Nanobody substitutions against Maritalea TsaE

The target is the tRNA threonylcarbamoyladenosine biosynthesis protein TsaE from Maritalea: MIHDDQLSIILVSERATLDFAKMLYSLMQPGDIVTLTGDLGAGKSFLARALLRHAANDPELEVPSPTFSLVQNYQLPNQSFLHADLYRLSDESEAQELGLFDDDQAVLLIEWPERLPGLVERATFNLSLHLISEMLDGRTLHVWGEPTRLEALAHVVESGSDSGIKLI

The starting binder is a nanobody, numbered sequentially rather than by an antibody scheme: QWQLVESGGGLVQAGGSLRLSCTASGFPVSNVVIGWYRQTAGNEREWVAFIARDDNTVYADSVKGRFTISRDNAKNTVYLQMNSLKPEDTAVYYCATGRRRGGGGTSWGQGTPVTVSS

Predicted structure:
């Protein structure tokens, strides 16, 4: 159920987070921008890695943290991805030099999107992960973005009621 | 430029069937999400069905078991097979996909009217 122009979800376990990554991938299109926010240790990189491994159909795919490199490129058989961590980004010109937007077919998975002004407003999906203090592997996930894309996600979550993914 | 064109609408008796087509140009349907929506006069558009990029399908409760969405990548076309039609299925039907970067919003077709008479 969409409330206040966002979708709110409880992921009750690490497995639920993996299942959500598969669900999100199924709704992606070439050129989508997906942002990931939340506290350090909330699982932003875990979610990005789960999604990339699923997209590659390779649970052993190496997905190193892009904290040092800023951008990692994945040319997968059915979809290219850029995984970026913008925490150390100096300015917008550096994003251009790194080629963040050069491939208009790539799906962008962007951590620390606030480092690049205007990115959140352009994003297809913005995800914010939060810890649940009494549920060790549980997370609260808030999603907002393009209205019809968000509606599609809500419908998919509602129809798949058994994976520990619960609309709030 | 991304474009969608709906076709296949018309007048049909209750209990009958129609197949709607959504033909895309400017992009392949193979790796996008395509949805069907419908709208009656004075109301908001109502979601009917989606086909996801992995060919998983999701349906609104009001059409489950009666409607089937499918995709033909060779013809760059998505279909909505509508069986056991009811008067309440009367609407203008639209297909839609999300727009690519920089625009936001949804790419819609022109719509194809469906009338189900009793």
């Amino acid at each position: 159920m969409i409330h206040d122009d966002q979708l709110s979800i409880i992921l009750v376990s690490e497995r639920a987070t993996l299942d959500f990554a598969k669900m999100l991938y199924s709704l992606m299109q070439p050129g989508d921008i997906v942002t990931l926010t939340g506290d350090l240790g909330a699982g932003k990189s875990f979610l990005a890695r789960a999604l990339l491994r699923h997209a590659a159909n390779d649970p052993e795919l190496e997905v190193p943290s892009p904290t040092f490199s800023l951008v990692q490129n994945y040319q997968l058989p059915n979809q290219s991805f850029l995984h970026a961590d913008l925490y150390r980004l100096s300015d917008e010109s550096e994003a251009q030099e790194l080629g963040l937007f050069d491939d208009d077919q790539a799906v962008l998975l962007i951590e620390w999107p606030e480092r690049l002004p205007g990115l959140v407003e352009r994003a297809t999906f913005n995800l914010s992960l939060h810890l649940i203090s009494e549920m060790l592997d549980g997370r609260t996930l808030h999603v907002w973005g393009e209205p019809t894309r968000l509606e599609a996600l809500a419908h998919v979550v509602e129809s798949g009621s058994d994976s520990g993914i619960k609309l709030i | 430029q991304w474009q969608l064109v709906e076709s296949g609408g018309g007048l049909v008796q209750a209990g009958g069937s129609l197949r709607l087509s959504c033909t895309a140009s400017g992009f392949p349907v193979s790796n996008v999400v395509i949805g069907w929506y419908r709208q009656t006069a004075g109301n908001e558009r109502e979601w009917v069905a989606f086909i996801a990029r992995d060919d998983n399908t999701v349906y609104a409760d009001s059409v489950k078991g009666r409607f089937t969405i499918s995709r033909d990548n060779a013809k760059n076309t998505v279909y909505l097979q509508m069986n056991s039609l009811k008067p309440e299925d009367t609407a203008v039907y639209y297909c839609a996909t999300g727009r690519r970067r920089g625009g936001g919003g949804t790419s819609w077709g022109q719509g194809t009217p469906v009338t189900v008479s009793s």

Every structure and every effect on binding described here is computed, not measured in an experiment.

1. Problem: Is the binder with Asn31 to Gln and Arg100 to Lys predicted to bind more strongly or more weakly? Solution: Neither; predicted binding stays about the same, and the starting design remains the baseline. In CDR1, Gln31 rests against target Pro30 as Asn did. In CDR3, Lys100 gives up the salt bridge to target Asp104 and only grazes Gln105, which suggests that the bridge is dispensable.

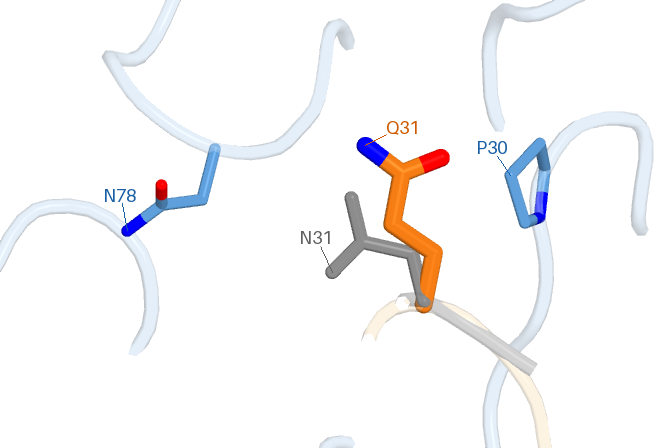
Asn31 to Gln near target Pro30 and Asn78, with the old side chain gray, the new one orange and target residues blue. Here and below, any dashes link polar atoms that lie close in one sampled model; only those that persist from model to model count as bonds in the text.

2. Problem: Should Gly98 to Asp with Arg99 to Asn, both in CDR3, be considered a downgrade? Solution: Yes, a predicted downgrade, so the baseline stays. Beforehand, the Gly98 backbone hydrogen-bonds to target Gln29, and Arg99 brushes target Glu146. The variant cannot be placed reliably on the target, so its contacts offer no explanation.

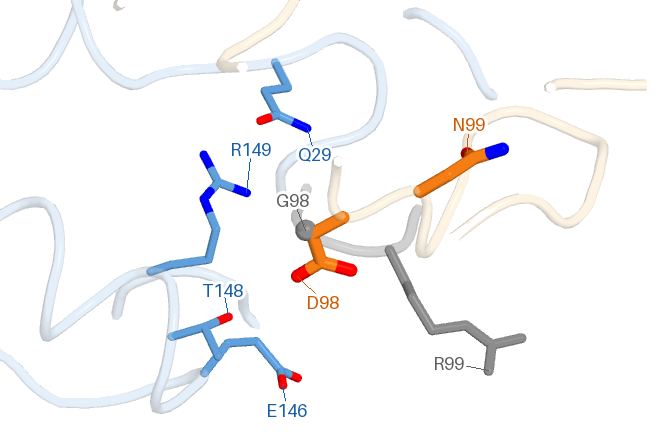
Gly98 to Asp and Arg99 to Asn, with target Gln29, Glu146, Thr148 and Arg149.

3. Problem: Would Ala52 to Gln and Gly98 to Leu strengthen the binder's grip? Solution: No, modelled binding stays roughly where it was, and neither is kept. In CDR2, Gln52 lies against target Ser26 as Ala did. Leu98 trades the backbone hydrogen bond to target Gln29 for packing against Arg149. Binder Val33 gains contact with target Gln29, while binder Arg101 loses its contacts with target Asp103, Asp104 and Ala106. Gains and losses may cancel.

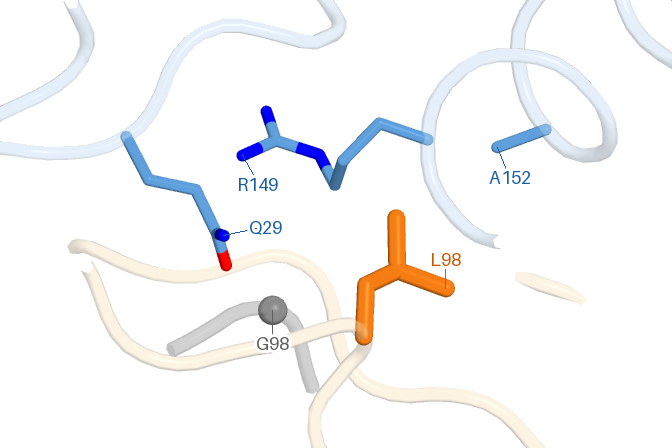
Gly98 to Leu, with target Gln29, Arg149 and Ala152.

4. Problem: Are Phe50 to Tyr and Arg53 to Val, both in CDR2, predicted to strengthen or weaken binding? Solution: They are predicted to weaken it and are dropped. In the baseline, Phe50 touches target Ala152, while Arg53 lies against target Tyr25 and Ser26 and hydrogen-bonds to Gln79 and the backbones of Ser26 and Met28. Valine lacks arginine's reach and polar tip, a plausible cost, but the variant has no dependable pose to examine.

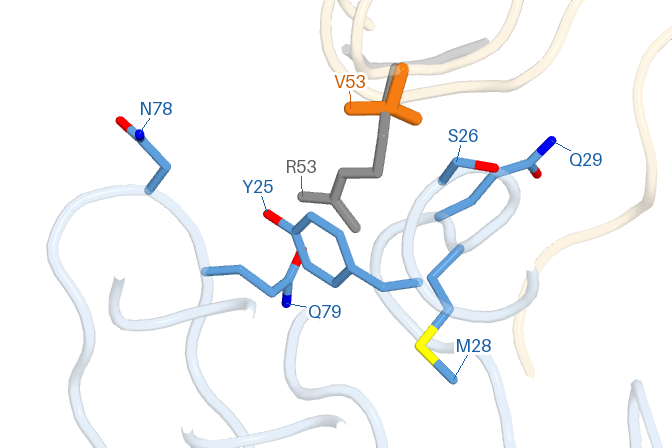
Arg53 to Val, with target Tyr25, Ser26, Met28 and Gln79.

5. Problem: Is the binder with Val33 to Ala and Arg53 to Thr a step down from the baseline? Solution: Yes, a computed step down, and it is set aside. Val33 in CDR1 ordinarily packs against target Leu27 and makes a backbone hydrogen bond to Gln29. Shortening both side chains may remove packing and polar contacts together, although the new binding geometry is uncertain.

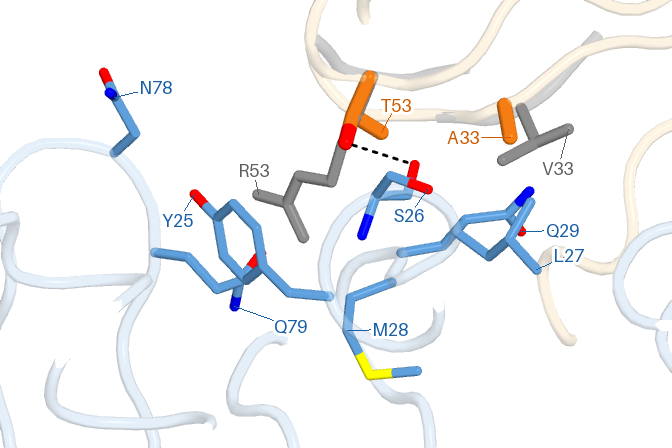
Val33 to Ala and Arg53 to Thr, with target Tyr25, Ser26, Leu27, Gln29 and Gln79.

6. Problem: Would Arg53 to Ser and Arg101 to Glu tighten the binder's hold? Solution: No, they are expected to loosen it, and the baseline stands. Arg101 in CDR3 hydrogen-bonds to the target backbone at Gly31, Asp103 and Ala106, a donor role that glutamate's side chain cannot fill. With Arg53 also replaced and no trustworthy pose, the two effects cannot be separated.

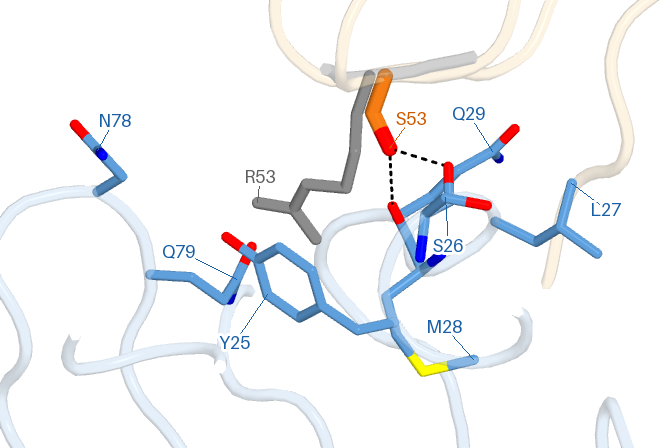
Arg53 to Ser, with target Tyr25, Ser26, Met28 and Gln79.

7. Problem: Is binding predicted to rise or fall with Asp54 to Glu and Asn56 to Lys in CDR2? Solution: It is predicted to rise greatly, and this variant becomes the baseline. Where Asp54 touches target Ser26, the longer Glu54 lies against target Tyr25 and hydrogen-bonds to target His54. Lys56 skims target Ser26 and Val156, whereas Asn has no steady partner. Binder Arg53 gains a hydrogen bond to target Tyr25, though binder Arg101 lets go of target Asp103, Ala106 and Leu108. Glutamate's extra reach may help, but neither substitution is tested alone.

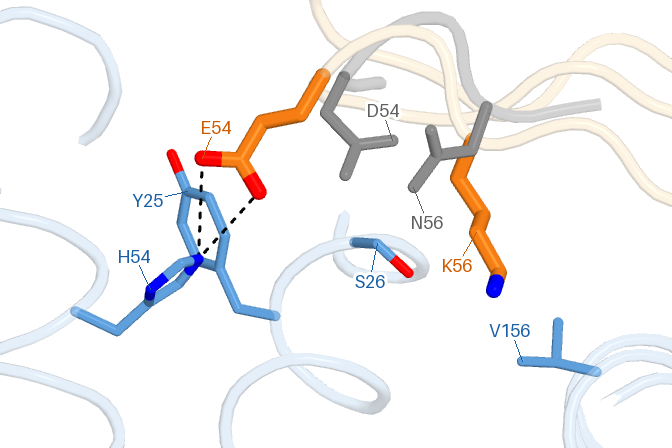
Asp54 to Glu and Asn56 to Lys, with target Tyr25, Ser26, His54 and Val156.

8. Problem: Does the binder with Val33 to Tyr and Arg101 to Tyr count as a downgrade? Solution: Yes, the prediction is a downgrade, and both are discarded. Tyr33 meets target Gln29, Arg149 and Ala152, but loses valine's packing with Leu27 and backbone bond to Gln29. Binder Asn31 also leaves target Pro30. Position 101 has no stable contact before or after. The bulky ring at 33 may be shifting CDR1.

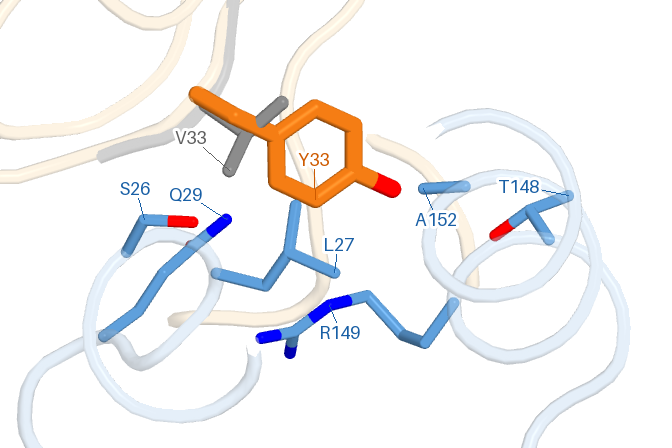
Val33 to Tyr, with target Leu27, Gln29, Arg149 and Ala152.

9. Problem: Would Asn31 to Val and Arg101 to Lys make the binder grip harder? Solution: No, the predicted grip is about the same, so the baseline is unchanged. Val31 preserves the contact with target Pro30, which apparently needs no amide group. Neither arginine nor lysine at 101 engages the target consistently here.

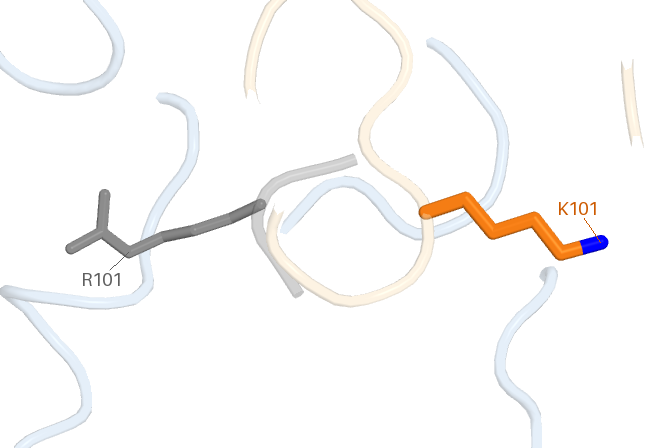
Arg101 to Lys, with the old binder laid onto the new pose and no target residue close enough to draw.

10. Problem: Is the binder with Ala52 to Leu and Arg53 to Val predicted to gain or lose affinity? Solution: It is predicted to lose affinity and is not retained. Val53 keeps the packing and backbone bond with target Ser26 but forfeits hydrogen bonds to Tyr25, Met28, Asn78 and Gln79. Binder Glu54 also loses its bond to target His54. Leu52 adds contact with target Leu27, and binder Tyr37 and Arg100 gain hydrogen bonds, seemingly too little compensation.

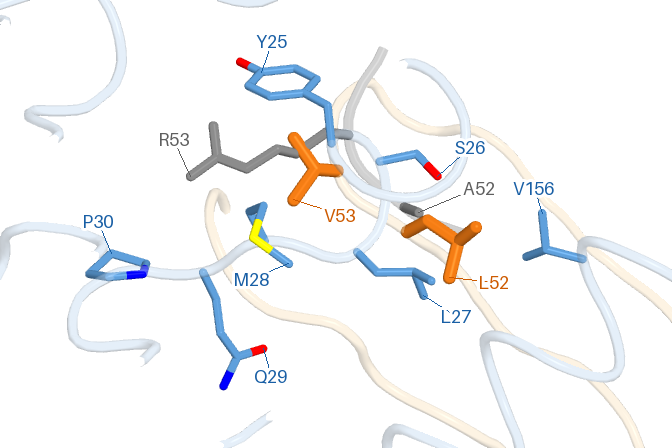
Ala52 to Leu and Arg53 to Val, with target Tyr25, Ser26, Leu27 and Met28.

11. Problem: Should Val58 to Ile with Arg101 to Lys be considered a setback for the binder? Solution: Yes, a large predicted setback, and the baseline holds. Ile58 in CDR2 keeps valine's contacts with target His155 and Val156 and adds Ser159, while binder Thr97 loses its hydrogen bond to target Gln29. Position 101 stays disengaged. Lys101 appears tolerated in round 9, which casts suspicion on Ile58 without isolating it. The contacts do not readily explain so large a drop.

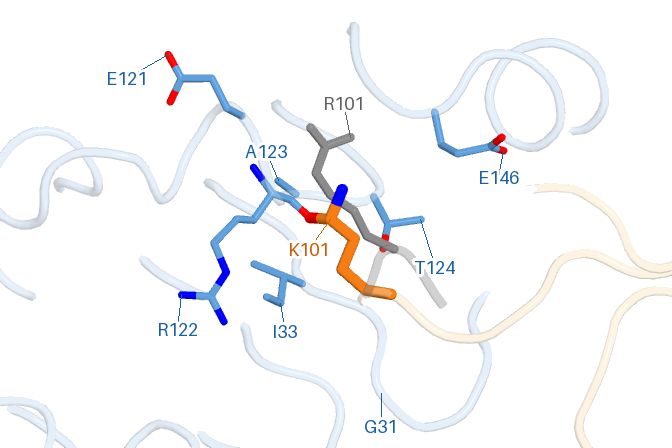
Arg101 to Lys, with target Gly31, Ile33, Arg122 and Glu146.

12. Problem: Would Val32 to Leu and Ala52 to Asn strengthen the binder's hold? Solution: No, the modelled hold is far weaker, and neither carries forward. Leu32 in CDR1 still touches target Gln29, and Asn52 adds a hydrogen bond to target Ser26. Binder Arg101 regains bonds to target Asp103 and Ala106. However, binder Phe50 parts from target His155, and binder Val58 from target Val156. That lost packing may outweigh the added hydrogen bonds.

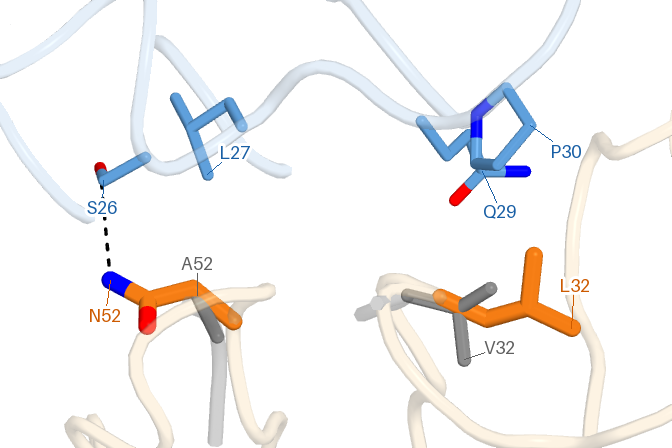
Val32 to Leu and Ala52 to Asn, with target Ser26, Leu27, Gln29 and Pro30.

13. Problem: Are Phe50 to Leu and Arg99 to Lys in the binder predicted to strengthen or weaken binding? Solution: They are predicted to strengthen it, and both join the baseline. Leu50 keeps contact with target Ala152 and His155 but not Leu27 or Val156. Lys99 only grazes target Arg149, where arginine also brushes Gln29. Binder Val58 now reaches target Ser159, and binder Arg101 bonds to the target backbone at Asp103 and Ala106. A smaller hydrophobic side chain at 50 may let its neighbours settle, though the gain belongs to the pair.

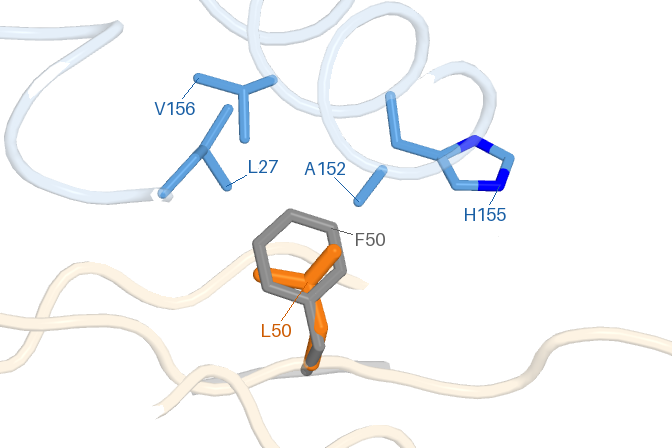
Phe50 to Leu, with target Leu27, Ala152, His155 and Val156.

14. Problem: Is the binder with Asn31 to Ser and Arg53 to Ala a downgrade from the baseline? Solution: Yes, a severe computed downgrade, so it is rejected. Ser31 still meets target Pro30. Ala53 keeps its contacts with target Ser26 but loses those with Tyr25, Met28, Asn78 and Gln79, and binder Arg101 slips off target Leu108. The missing Arg53 network is the likeliest explanation, consistent with round 10.

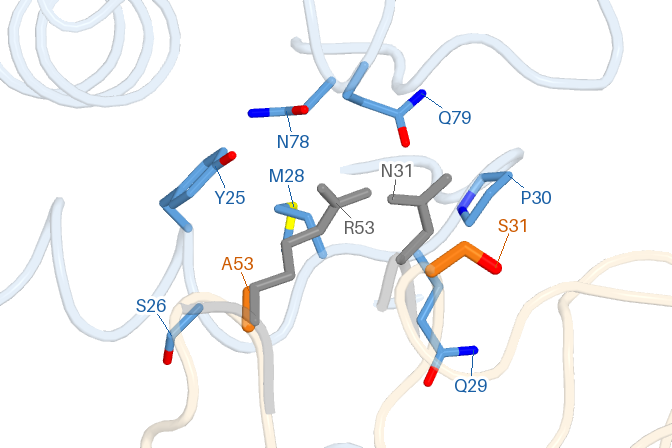
Asn31 to Ser and Arg53 to Ala, with target Tyr25, Ser26, Pro30, Asn78 and Gln79.

15. Problem: Would Gly98 to Ser and Gly102 to Ser in CDR3 improve the grip? Solution: No, predicted binding hardly moves, and the baseline stays. Ser98 keeps the backbone bond to target Gln29 and adds packing against Arg149, while Ser102 loses a faint contact with target Arg122. Binder Arg53 gains packing with target Gln79, but binder Thr97 loses its bond to target Gln29, and binder Arg101 its contacts with target Asp103 and Asp104. The exchanges appear to balance.

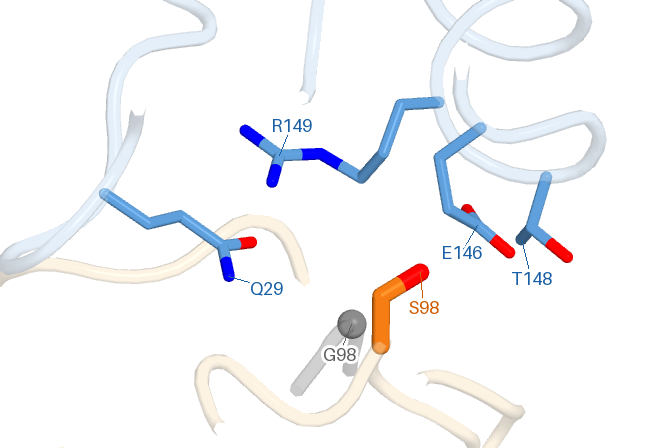
Gly98 to Ser, with target Gln29, Glu146, Thr148 and Arg149.

The best design overall comes from round 13 and is predicted to bind far better than the start. It carries Phe50 to Leu, Asp54 to Glu, Asn56 to Lys and Arg99 to Lys: QWQLVESGGGLVQAGGSLRLSCTASGFPVSNVVIGWYRQTAGNEREWVALIAREDKTVYADSVKGRFTISRDNAKNTVYLQMNSLKPEDTAVYYCATGKRRGGGGTSWGQGTPVTVSS

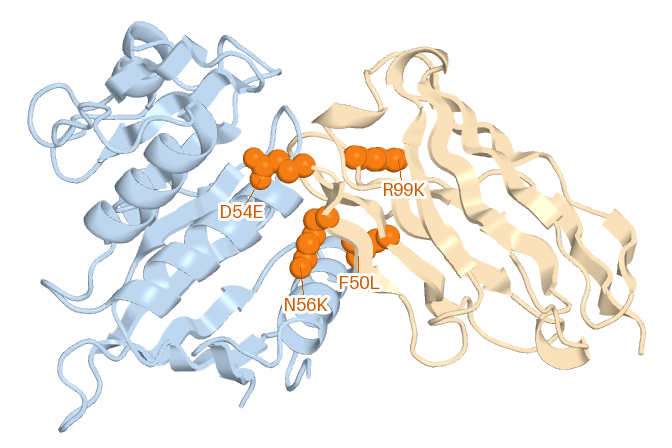
The whole final complex, with the target pale blue, the binder pale orange and side chains that differ from the start as orange spheres.

Against this target, the predictions favor long polar side chains in CDR2: Arg53 bonding to target Tyr25, Gln79 and nearby backbone, and Glu54, introduced alongside Lys56, reaching target His54. They also favor modest hydrophobic side chains, with binder Val33 against target Leu27, and binder Leu50 (introduced with Lys99) and Val58 joining framework Trp47 on the target helix that bears Ala152, His155 and Val156. Binder Val32, Val33, Thr97 and Gly98 surround target Gln29. The contacts of binder Arg100 and Arg101 seem more negotiable, and Gln or Val at 31 and Leu or Ser at 98 are tolerated in the pairs tried.

Above all, the predictions argue against shortening binder Arg53, since every variant that does so fares worse. They also disfavor the pairs containing binder Tyr33, Ile58, Leu32 with Asn52, or Asp98 with Asn99. Even a conservative substitution that adds a contact can come with much weaker predicted binding, so the contacts lost elsewhere deserve as much attention as those gained.